The surface that the binder covered on this target, a DUF1018 domain-containing protein from an unclassified member of the Flavobacteriaceae, was made of a helix, neighboring strands and the loops around them. It offered aromatic and aliphatic side chains, interspersed with polar groups and several positive charges. The binder was a helical minibinder of 81 residues.

Target sequence: MKVTKQQIKVIFAVLPAAYRSDKELCADLIQQFTKDWDKTSTTDLSFKQANELIERFGGKAQTYDHWGKFDFKQTSHRLVLSLVNQMQWQTYSQKYRGMIADMQRFSEWLKSDKSPVKKPLQKMNSKEVSKIIVALENMVASK

Starting binder sequence: MLSKKEKLEKHKEKIEELFKEGVEYLENGDVDDDDIDEFIFYVDYEINRVPKEFRKDLKKEINKEIDKVIKLYEEKKRKRR

Predicted structure:
């Protein structure tokens, strides 16, 4: 998972003020957590790396309320996943050395004004899931 | 040039290999809920690369294979408790 906007807010709340005024000092700190000399922005952090940074400076690790968790016993959820992939909402997986569905992006879409049902997928009844499917189908057809 | 039936069989073989590898990981590895979900995400990504004209013919088989993987994982998880 990638860093969240809330984590970035918390990072700048816990860091000494010098890091907000000295971009090179901030970049040096960030690359220690990304473990990549090319990744020097807070937006380059993973969710886990951002929490490590927050905790290092005495802040509280943040949680993410993930609305895009599936129950694959329900075939309707398998269709939702297929539509997410047809939207090309995909991210790189090191494990598979290839692309997989970007579930953080799907979770954020469910929370957005574009979703017809604003609740976690696993809390939706069959009628609500059908609305999600229709919305995603319309988006795929418009691509 | 391959015929439509020959292209379908090649896609079917690729999908069968993915599930064979996934079952081996499930049986031999220390896997959790996230691993099973990620496997299903990857399988679906590979299916999405199949031309739309072939997906309907594969759908029932793919759902049966996913059902098998979930059942095997749930049985393995229950035995650990």
């Amino acid at each position: 998972m990638k860093v969240t906007k809330q984590q970035i807010k918390v990072i700048f709340a816990v860091l000494p003020a010098a890091y907000r005024s000295d971009k090179e000092l901030c970049a040096d700190l960030i690359q220690q957590f990304t473990k990549d000399w090319d990744k020097t922005s807070t937006t380059d952090l993973s969710f886990k790396q951002a929490n490590e940074l927050i905790e290092r400076f005495g802040g509280k690790a943040q949680t993410y309320d993930h609305w895009g968790k599936f129950d694959f016993k329900q075939t309707s959820h398998r269709l939702v996943l297929s539509l997410v992939n047809q939207m090309q909402w995909q991210t790189y997986s090191q494990k598979y050395r290839g692309m997989i569905a970007d579930m953080q992006r799907f979770s954020e879409w469910l929370k957005s004004d574009k979703s017809p049902v604003k609740k976690p997928l696993q809390k939706m009844n069959s009628k609500e899931v059908s609305k999600i499917i229709v919305a995603l189908e319309n988006m795929v057809a418009s691509k | 040039m391959l015929s439509k039936k020959e292209k379908l069989e090649k896609h079917k073989e690729k999908i069968e290999e993915l599930f064979k590898e996934g079952v081996e990981y499930l049986e031999n590895g220390d896997v959790d809920d996230d691993d099973i979900d990620e496997f299903i995400f990857y399988v679906d990504y590979e299916i999405n690369r199949v031309p739309k004209e072939f997906r309907k013919d594969l759908k029932k088989e793919i759902n049966k294979e996913i059902d098998k993987v979930i059942k095997l994982y749930e049985e393995k998880k229950r035995k650990r408790r």

All structures and binding outcomes here were computed, and none was measured.

At the start, the binder's second helix made most of the contacts, from D35 to N48. Its third helix reached the target's F72, K73 and R78. Each mutant was built on the running best and compared with it.

The first mutant combined K7I, F41K and Y45F. Binder K7 had no lasting contact, F41 lay against the target's F70, F72, L81, I100 and M103, and Y45 touched its Q90 and M99. Carrying these mutations, the binder was predicted to attach more firmly, and this became the running best. I7 stayed off the interface, K41 kept target F70, L81 and I100, and F45 kept M99. Binder D33 and I36 gained target F72, and D37 gained F70. Lysine's methylene chain can substitute for some hydrophobic contact, but no single mutation could be credited.

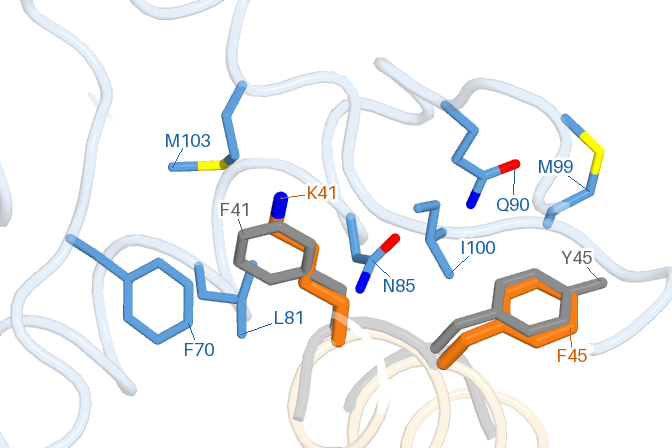
F41K and Y45F near target F70, L81, M99 and I100, with old side chains gray, new ones orange and target residues blue. In every panel, a dashed line is a polar contact in that particular model; some don't hold up in repeat predictions, and the text doesn't count them.

Next came F39Y, F45P and K59D. Binder F39 had rested on target Y96, F45 on M99, and K59 had hydrogen-bonded to S82. This variant was predicted to bind far worse, and it could not be placed reliably on the target. Proline lacks the amide hydrogen that a helix needs, so P45 may have distorted the main binding helix, although the charge reversal at 59 was also suspect.

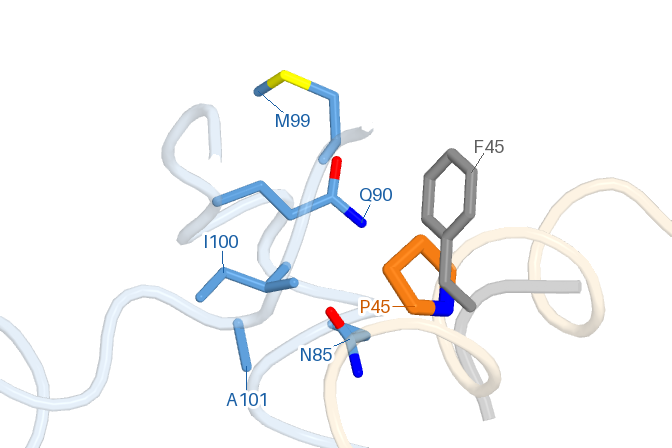
F45P beside target N85, Q90, M99 and I100.

D35E, K41M and N63F changed the binder's salt bridge to target K95, its contact with F70, L81 and I100, and its hydrogen bond to R78, respectively. Against the target, this mutant was predicted to perform far worse than the running best. E35 kept the bridge, M41 exchanged target F70 for M103, and F63 lay against R78 with a backbone hydrogen bond. Binder D33 and I36 lost target F72. Replacing a polar partner of arginine with a bulky ring may have been costly.

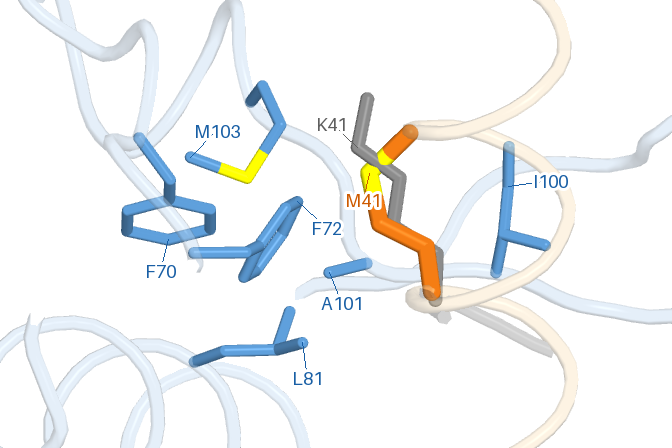
K41M among target F70, F72, L81, I100 and M103.

In the D37M, K41Y and N48Y mutant, the replaced D37 had touched target F70, K41 had touched F70, L81 and I100, and N48 had grazed S82, N85 and Q86. Upon these mutations, the modelled complex formed far less readily. M37 kept target F70, Y41 traded I100 for M103, and Y48 hydrogen-bonded to S82. Binder E38 lost its hydrogen bond to target S93, suggesting that the larger side chains had shifted the helix.

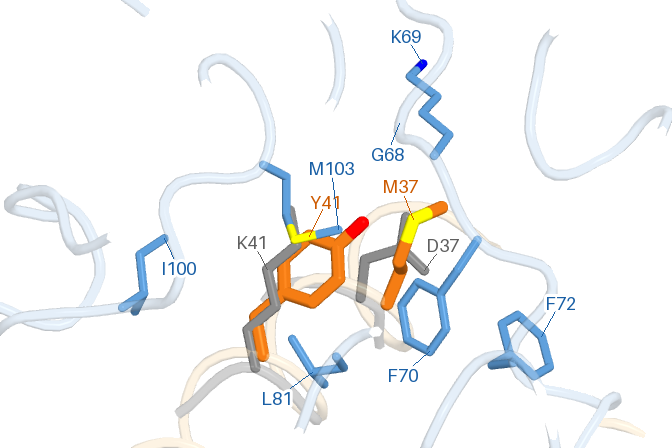
K41Y and D37M near target F70, F72, L81 and M103.

The same three binder residues, with the same contacts as before, were then changed by D37S, K41I and N48A. In their presence, predicted binding was diminished. I41 reached target F70, F72, L81, I100 and M103, A48 touched N85, and S37 only brushed F72. Again binder E38 lost target S93, while D33 and I36 lost F72. Broader hydrophobic contact at 41 apparently could not offset the other changes.

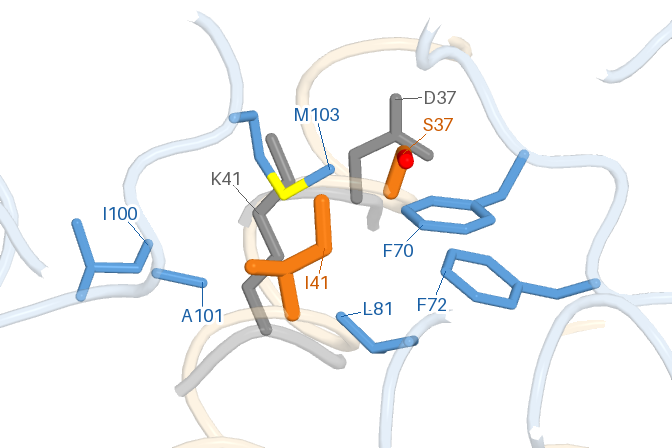
K41I and D37S near target F70, F72, L81 and I100.

Y42T, N63E and I70A followed. Binder Y42 had covered target Y96, G98 and I100, N63 had hydrogen-bonded to R78, and I70 had leaned on F72 and K73. With these mutations, the binder was expected to attach far less firmly. E63 formed a salt bridge with target R78, but T42 kept only Y96 and A70 only F72. Shrinking two side chains probably uncovered more surface than the new charge pair could compensate for.

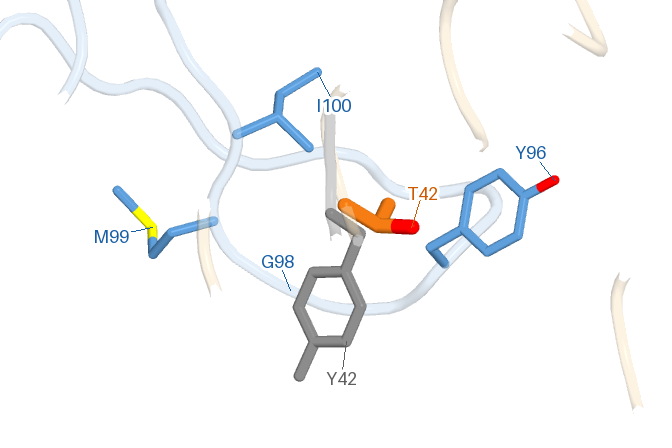
Y42T beside target Y96, G98 and I100.

Another mutant carried L18I, D35N and D37A. Binder L18 had touched target Y96, D35 had paired with K95, and D37 had touched F70. This variant was predicted to bind worse. I18 lost its contact, N35 made only a neutral hydrogen bond to target K95, and A37 still met F70. Binder F39 also left target Y96. Removing two acids near a lysine-bearing surface may have weakened the attraction, as may the thinner cover on Y96.

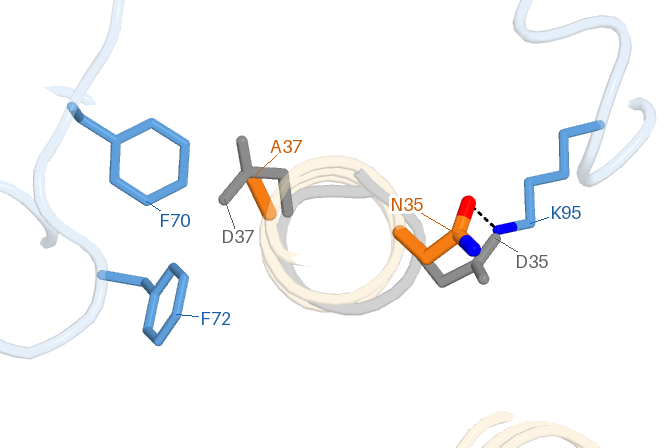
D37A and D35N near target F70, F72 and K95.

D33W, D44Q and I70T came next. Binder D33 had touched target F72, and I70 both F72 and K73, while D44 had sat against L81 and S82 and hydrogen-bonded to N85. The predicted performance was far below the running best, with no dependable binding arrangement. That left no contacts to explain it, though a longer, uncharged residue at 44 or a more polar one at 70 could have disturbed the fit.

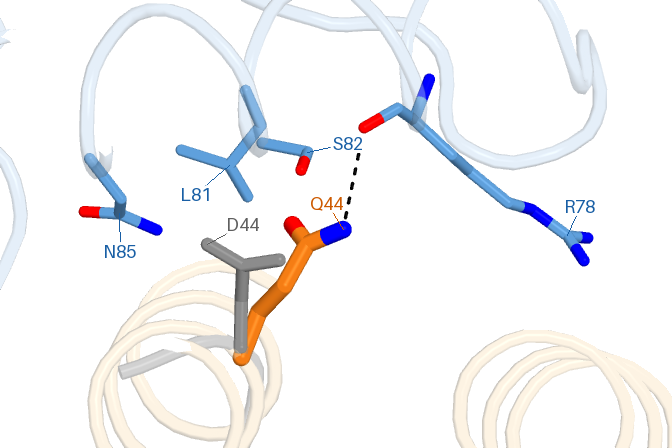
D44Q near target R78, L81, S82 and N85.

Y25E, K41M and I70L were tried together. Binder Y25 had only skimmed target K95, K41 touched F70, L81 and I100, and I70 touched F72 and K73. Upon these mutations, the complex was predicted to form more readily, and this became the running best. E25 made a salt bridge with target K95, M41 met F72, L81, I100 and M103, and L70 kept both contacts. A new charge pair and a flexible, nonpolar side chain in the hydrophobic patch were plausible contributors. K41M had also appeared in a much poorer mutant, so its companions evidently mattered.

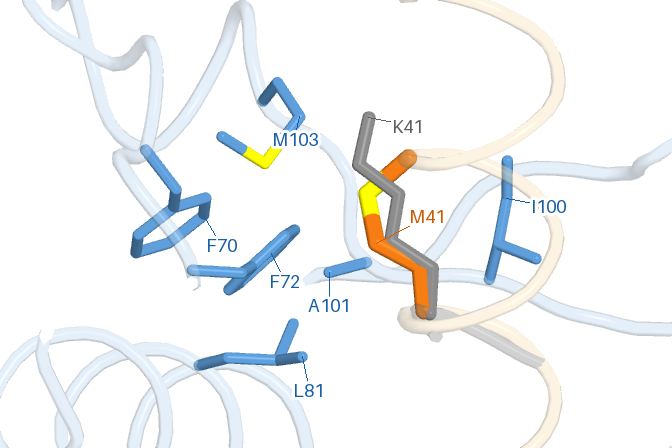
K41M facing target F72, L81, I100 and M103.

The following mutant had L18Y, L70N and E74A. Binder L18 had rested on target Y96, L70 on F72 and K73, and E74 had scarcely reached K73. In their presence, computed binding was greatly diminished, and no trustworthy complex emerged. As with alanine and threonine, asparagine at 70 may have offered too little nonpolar surface to target F72, though none of these changes was tested alone.

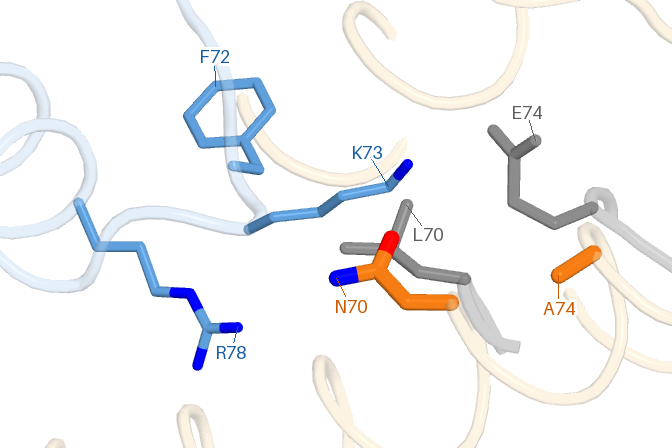
L70N and E74A near target F72, K73 and R78.

Y42L, F45L and E74D altered the binder's contacts with target Y96, G98 and I100, with Q90 and M99, and, marginally, with K73, respectively. Carrying them, the binder was predicted to attach less firmly. L45 kept its partners and D74 gained a salt bridge with target K73, but L42 lost G98, and binder L18 and F39 lost Y96. Leucine at 42 may have been too small to support that cluster.

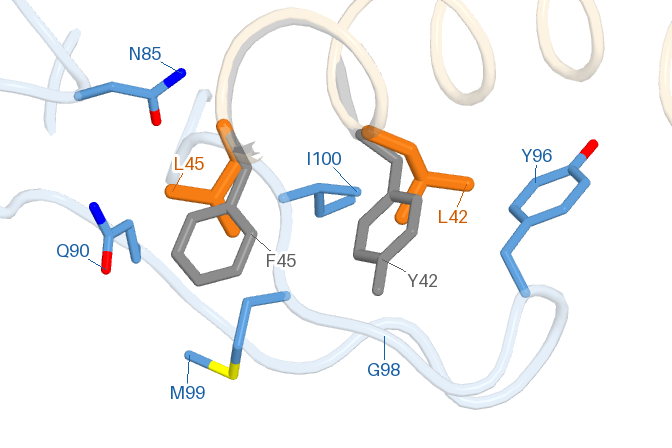
Y42L and F45L near target Q90, Y96, G98, M99 and I100.

G22K and N48Q were then paired. Binder G22 had no persistent contact, and N48 had grazed target S82, N85 and Q86. This variant was predicted to bind better and became the running best. Q48, one methylene longer, hydrogen-bonded to target S82. K22 sat near target K95, a pairing of like charges that did not explain the gain, although replacing glycine may have steadied the first helix.

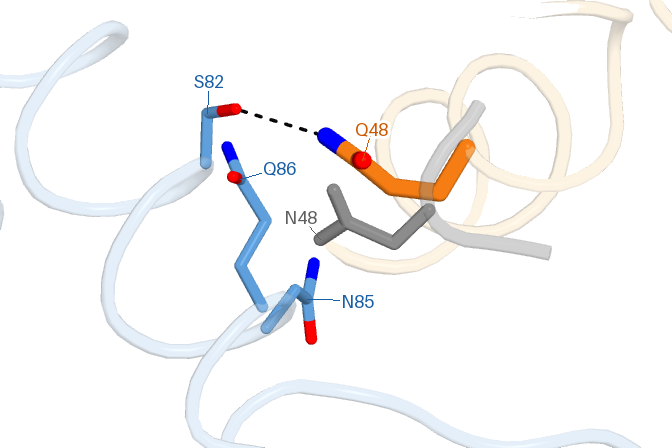
N48Q beside target S82, N85 and Q86.

E38G, F45K and K59T came next. Binder E38 had hydrogen-bonded to target S93 and touched Y96 and I100, F45 had touched M99, and K59 had hydrogen-bonded to S82. Against the target, the mutant was predicted to fare far worse than the running best. G38 hardly reached target Y96, T59 lost contact, and K45 still met M99. The bridge from binder E25 to target K95 also vanished. Losing two hydrogen-bonding side chains, and introducing a helix-loosening glycine, probably contributed.

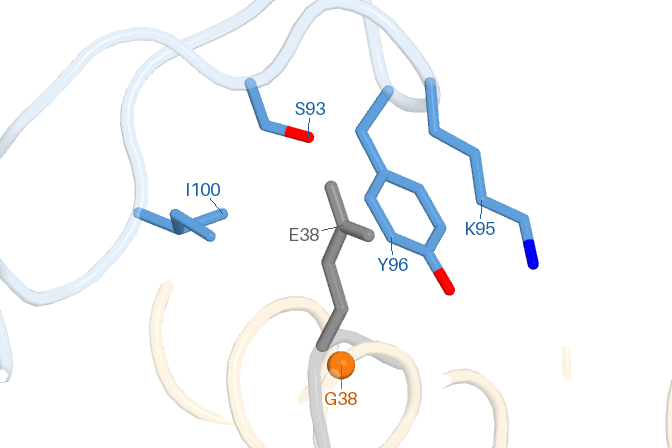
E38G near target S93, K95, Y96 and I100.

With E25D, F39W and Y42F, the residues replaced had bridged to target K95, touched Y96, and covered Y96, G98 and I100, respectively. Upon these mutations, the modelled complex formed less readily. W39 and F42 kept the same partners, but D25 lost target K95, which paired with binder D35 instead. Aspartate was probably too short to reach from the first helix, though the altered rings may also have mattered.

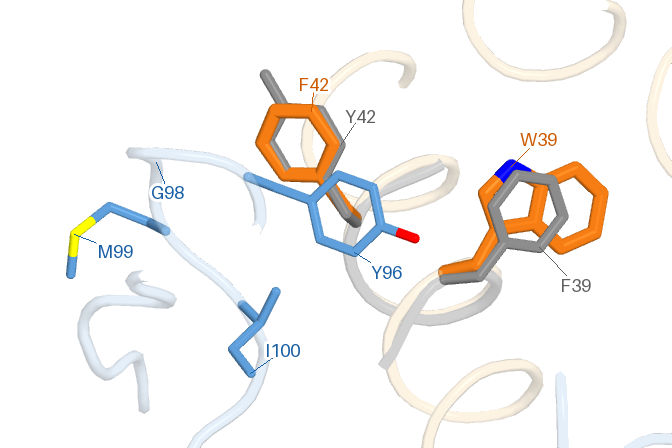
Y42F and F39W near target Y96, G98 and I100.

F45Y and Q48N restored two starting residues, replacing a contact with target M99 and a hydrogen bond to S82. In their presence, predicted binding appeared essentially unaffected, and the running best was retained. Y45 touched target Q90 and M99, while N48 lost the hydrogen bond. Unless the two effects cancelled, that bond was worth little, hinting that G22K had contributed to the earlier gain.

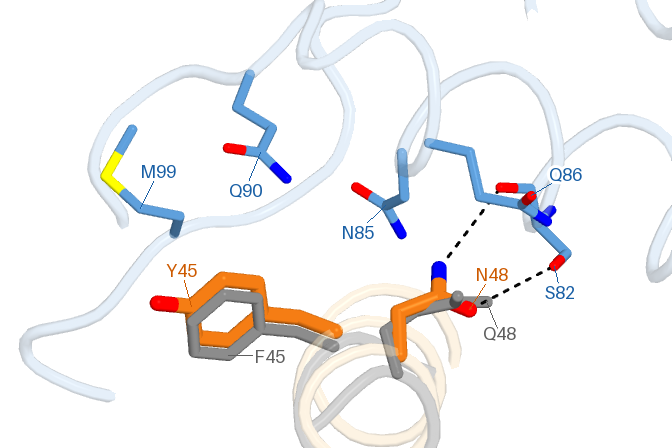
F45Y and Q48N near target S82, N85, Q90 and M99.

E38Q, F45L and E74P changed the binder's contacts with target S93, Y96 and I100, with M99, and, faintly, with K73, respectively. Carrying them, the binder was expected to attach less firmly. Q38 kept its partners, L45 added target N85 and Q90, and P74 made no stable contact. Binder E25 lost target K95, although D35 gained it. The loss of two negative charges, or proline in the third helix, could have been responsible.

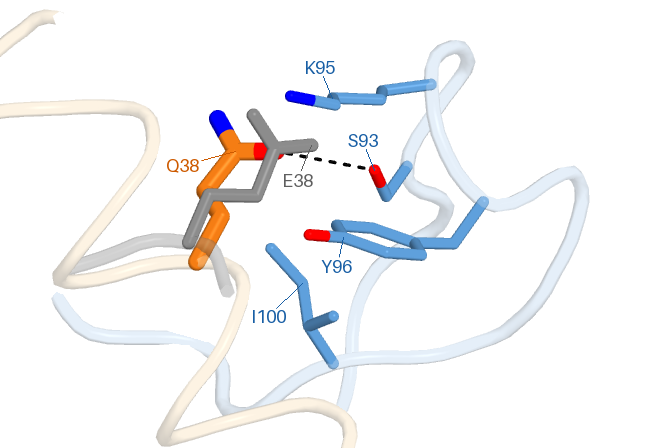
E38Q near target S93, K95, Y96 and I100.

D34E, F45I and L70I were also combined. Binder D34 had touched target M1 and hydrogen-bonded to its backbone, F45 had touched M99, and L70 had touched F72 and K73. This variant was predicted to bind about equally well and was not carried forward. E34 and I70 preserved their contacts, while I45 spread across target N85, Q90, M99 and I100. These positions seemed to tolerate substitutes of similar chemistry.

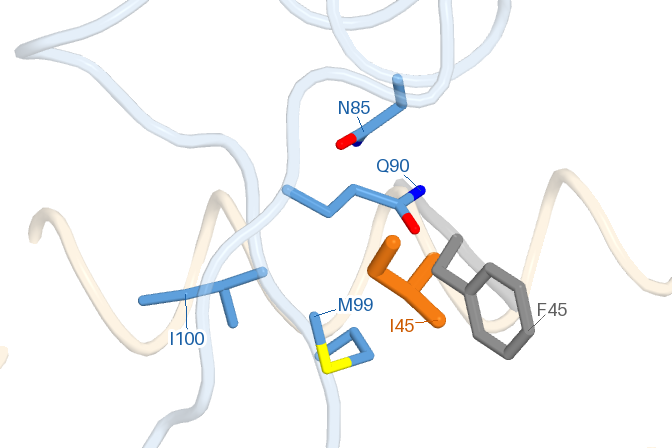
F45I beside target N85, Q90, M99 and I100.

The overall best was therefore the mutant that added G22K and N48Q. It differed from the start by K7I, G22K, Y25E, F41M, Y45F, N48Q and I70L, and was predicted to bind far better, with a confidently modelled interface.

Final binder sequence: MLSKKEILEKHKEKIEELFKEKVEELENGDVDDDDIDEFIMYVDFEIQRVPKEFRKDLKKEINKEIDKVLKLYEEKKRKRR

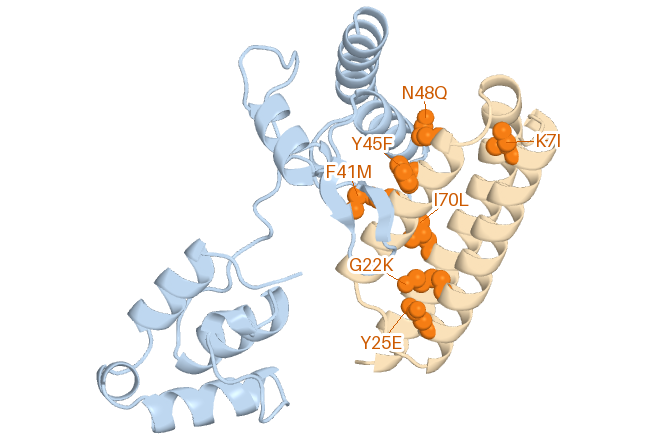
The whole final complex, with the target pale blue, the binder pale orange and side chains that differ from the start as orange spheres.

The predictions favored a binder whose second helix covered the target's hydrophobic patch, with the caveat that mutations were always tested in groups. At binder position 41, facing target F72, L81, I100 and M103, the better designs had a long, flexible side chain, finally methionine. Position 42 favored tyrosine across target Y96, G98 and I100, with binder L18 and F39 also covering Y96. Position 45 accepted phenylalanine, tyrosine or isoleucine against target M99, and position 70 favored leucine or isoleucine against target F72.

Around that core, the predictions favored acids facing the target's positive charges: binder E25 for K95, D37 for K69 and D67 for R78. They also favored keeping the hydrogen bonds from binder E38 to target S93, D44 to N85, K59 to S82 and N63 to R78. The changes to avoid, judging by the mutants predicted to bind worse, were proline or glycine introduced into the contacting helices, smaller residues at 42, small or polar ones at 70, and shortening the acid at 25 or neutralizing those at 35, 37, 38 and 44.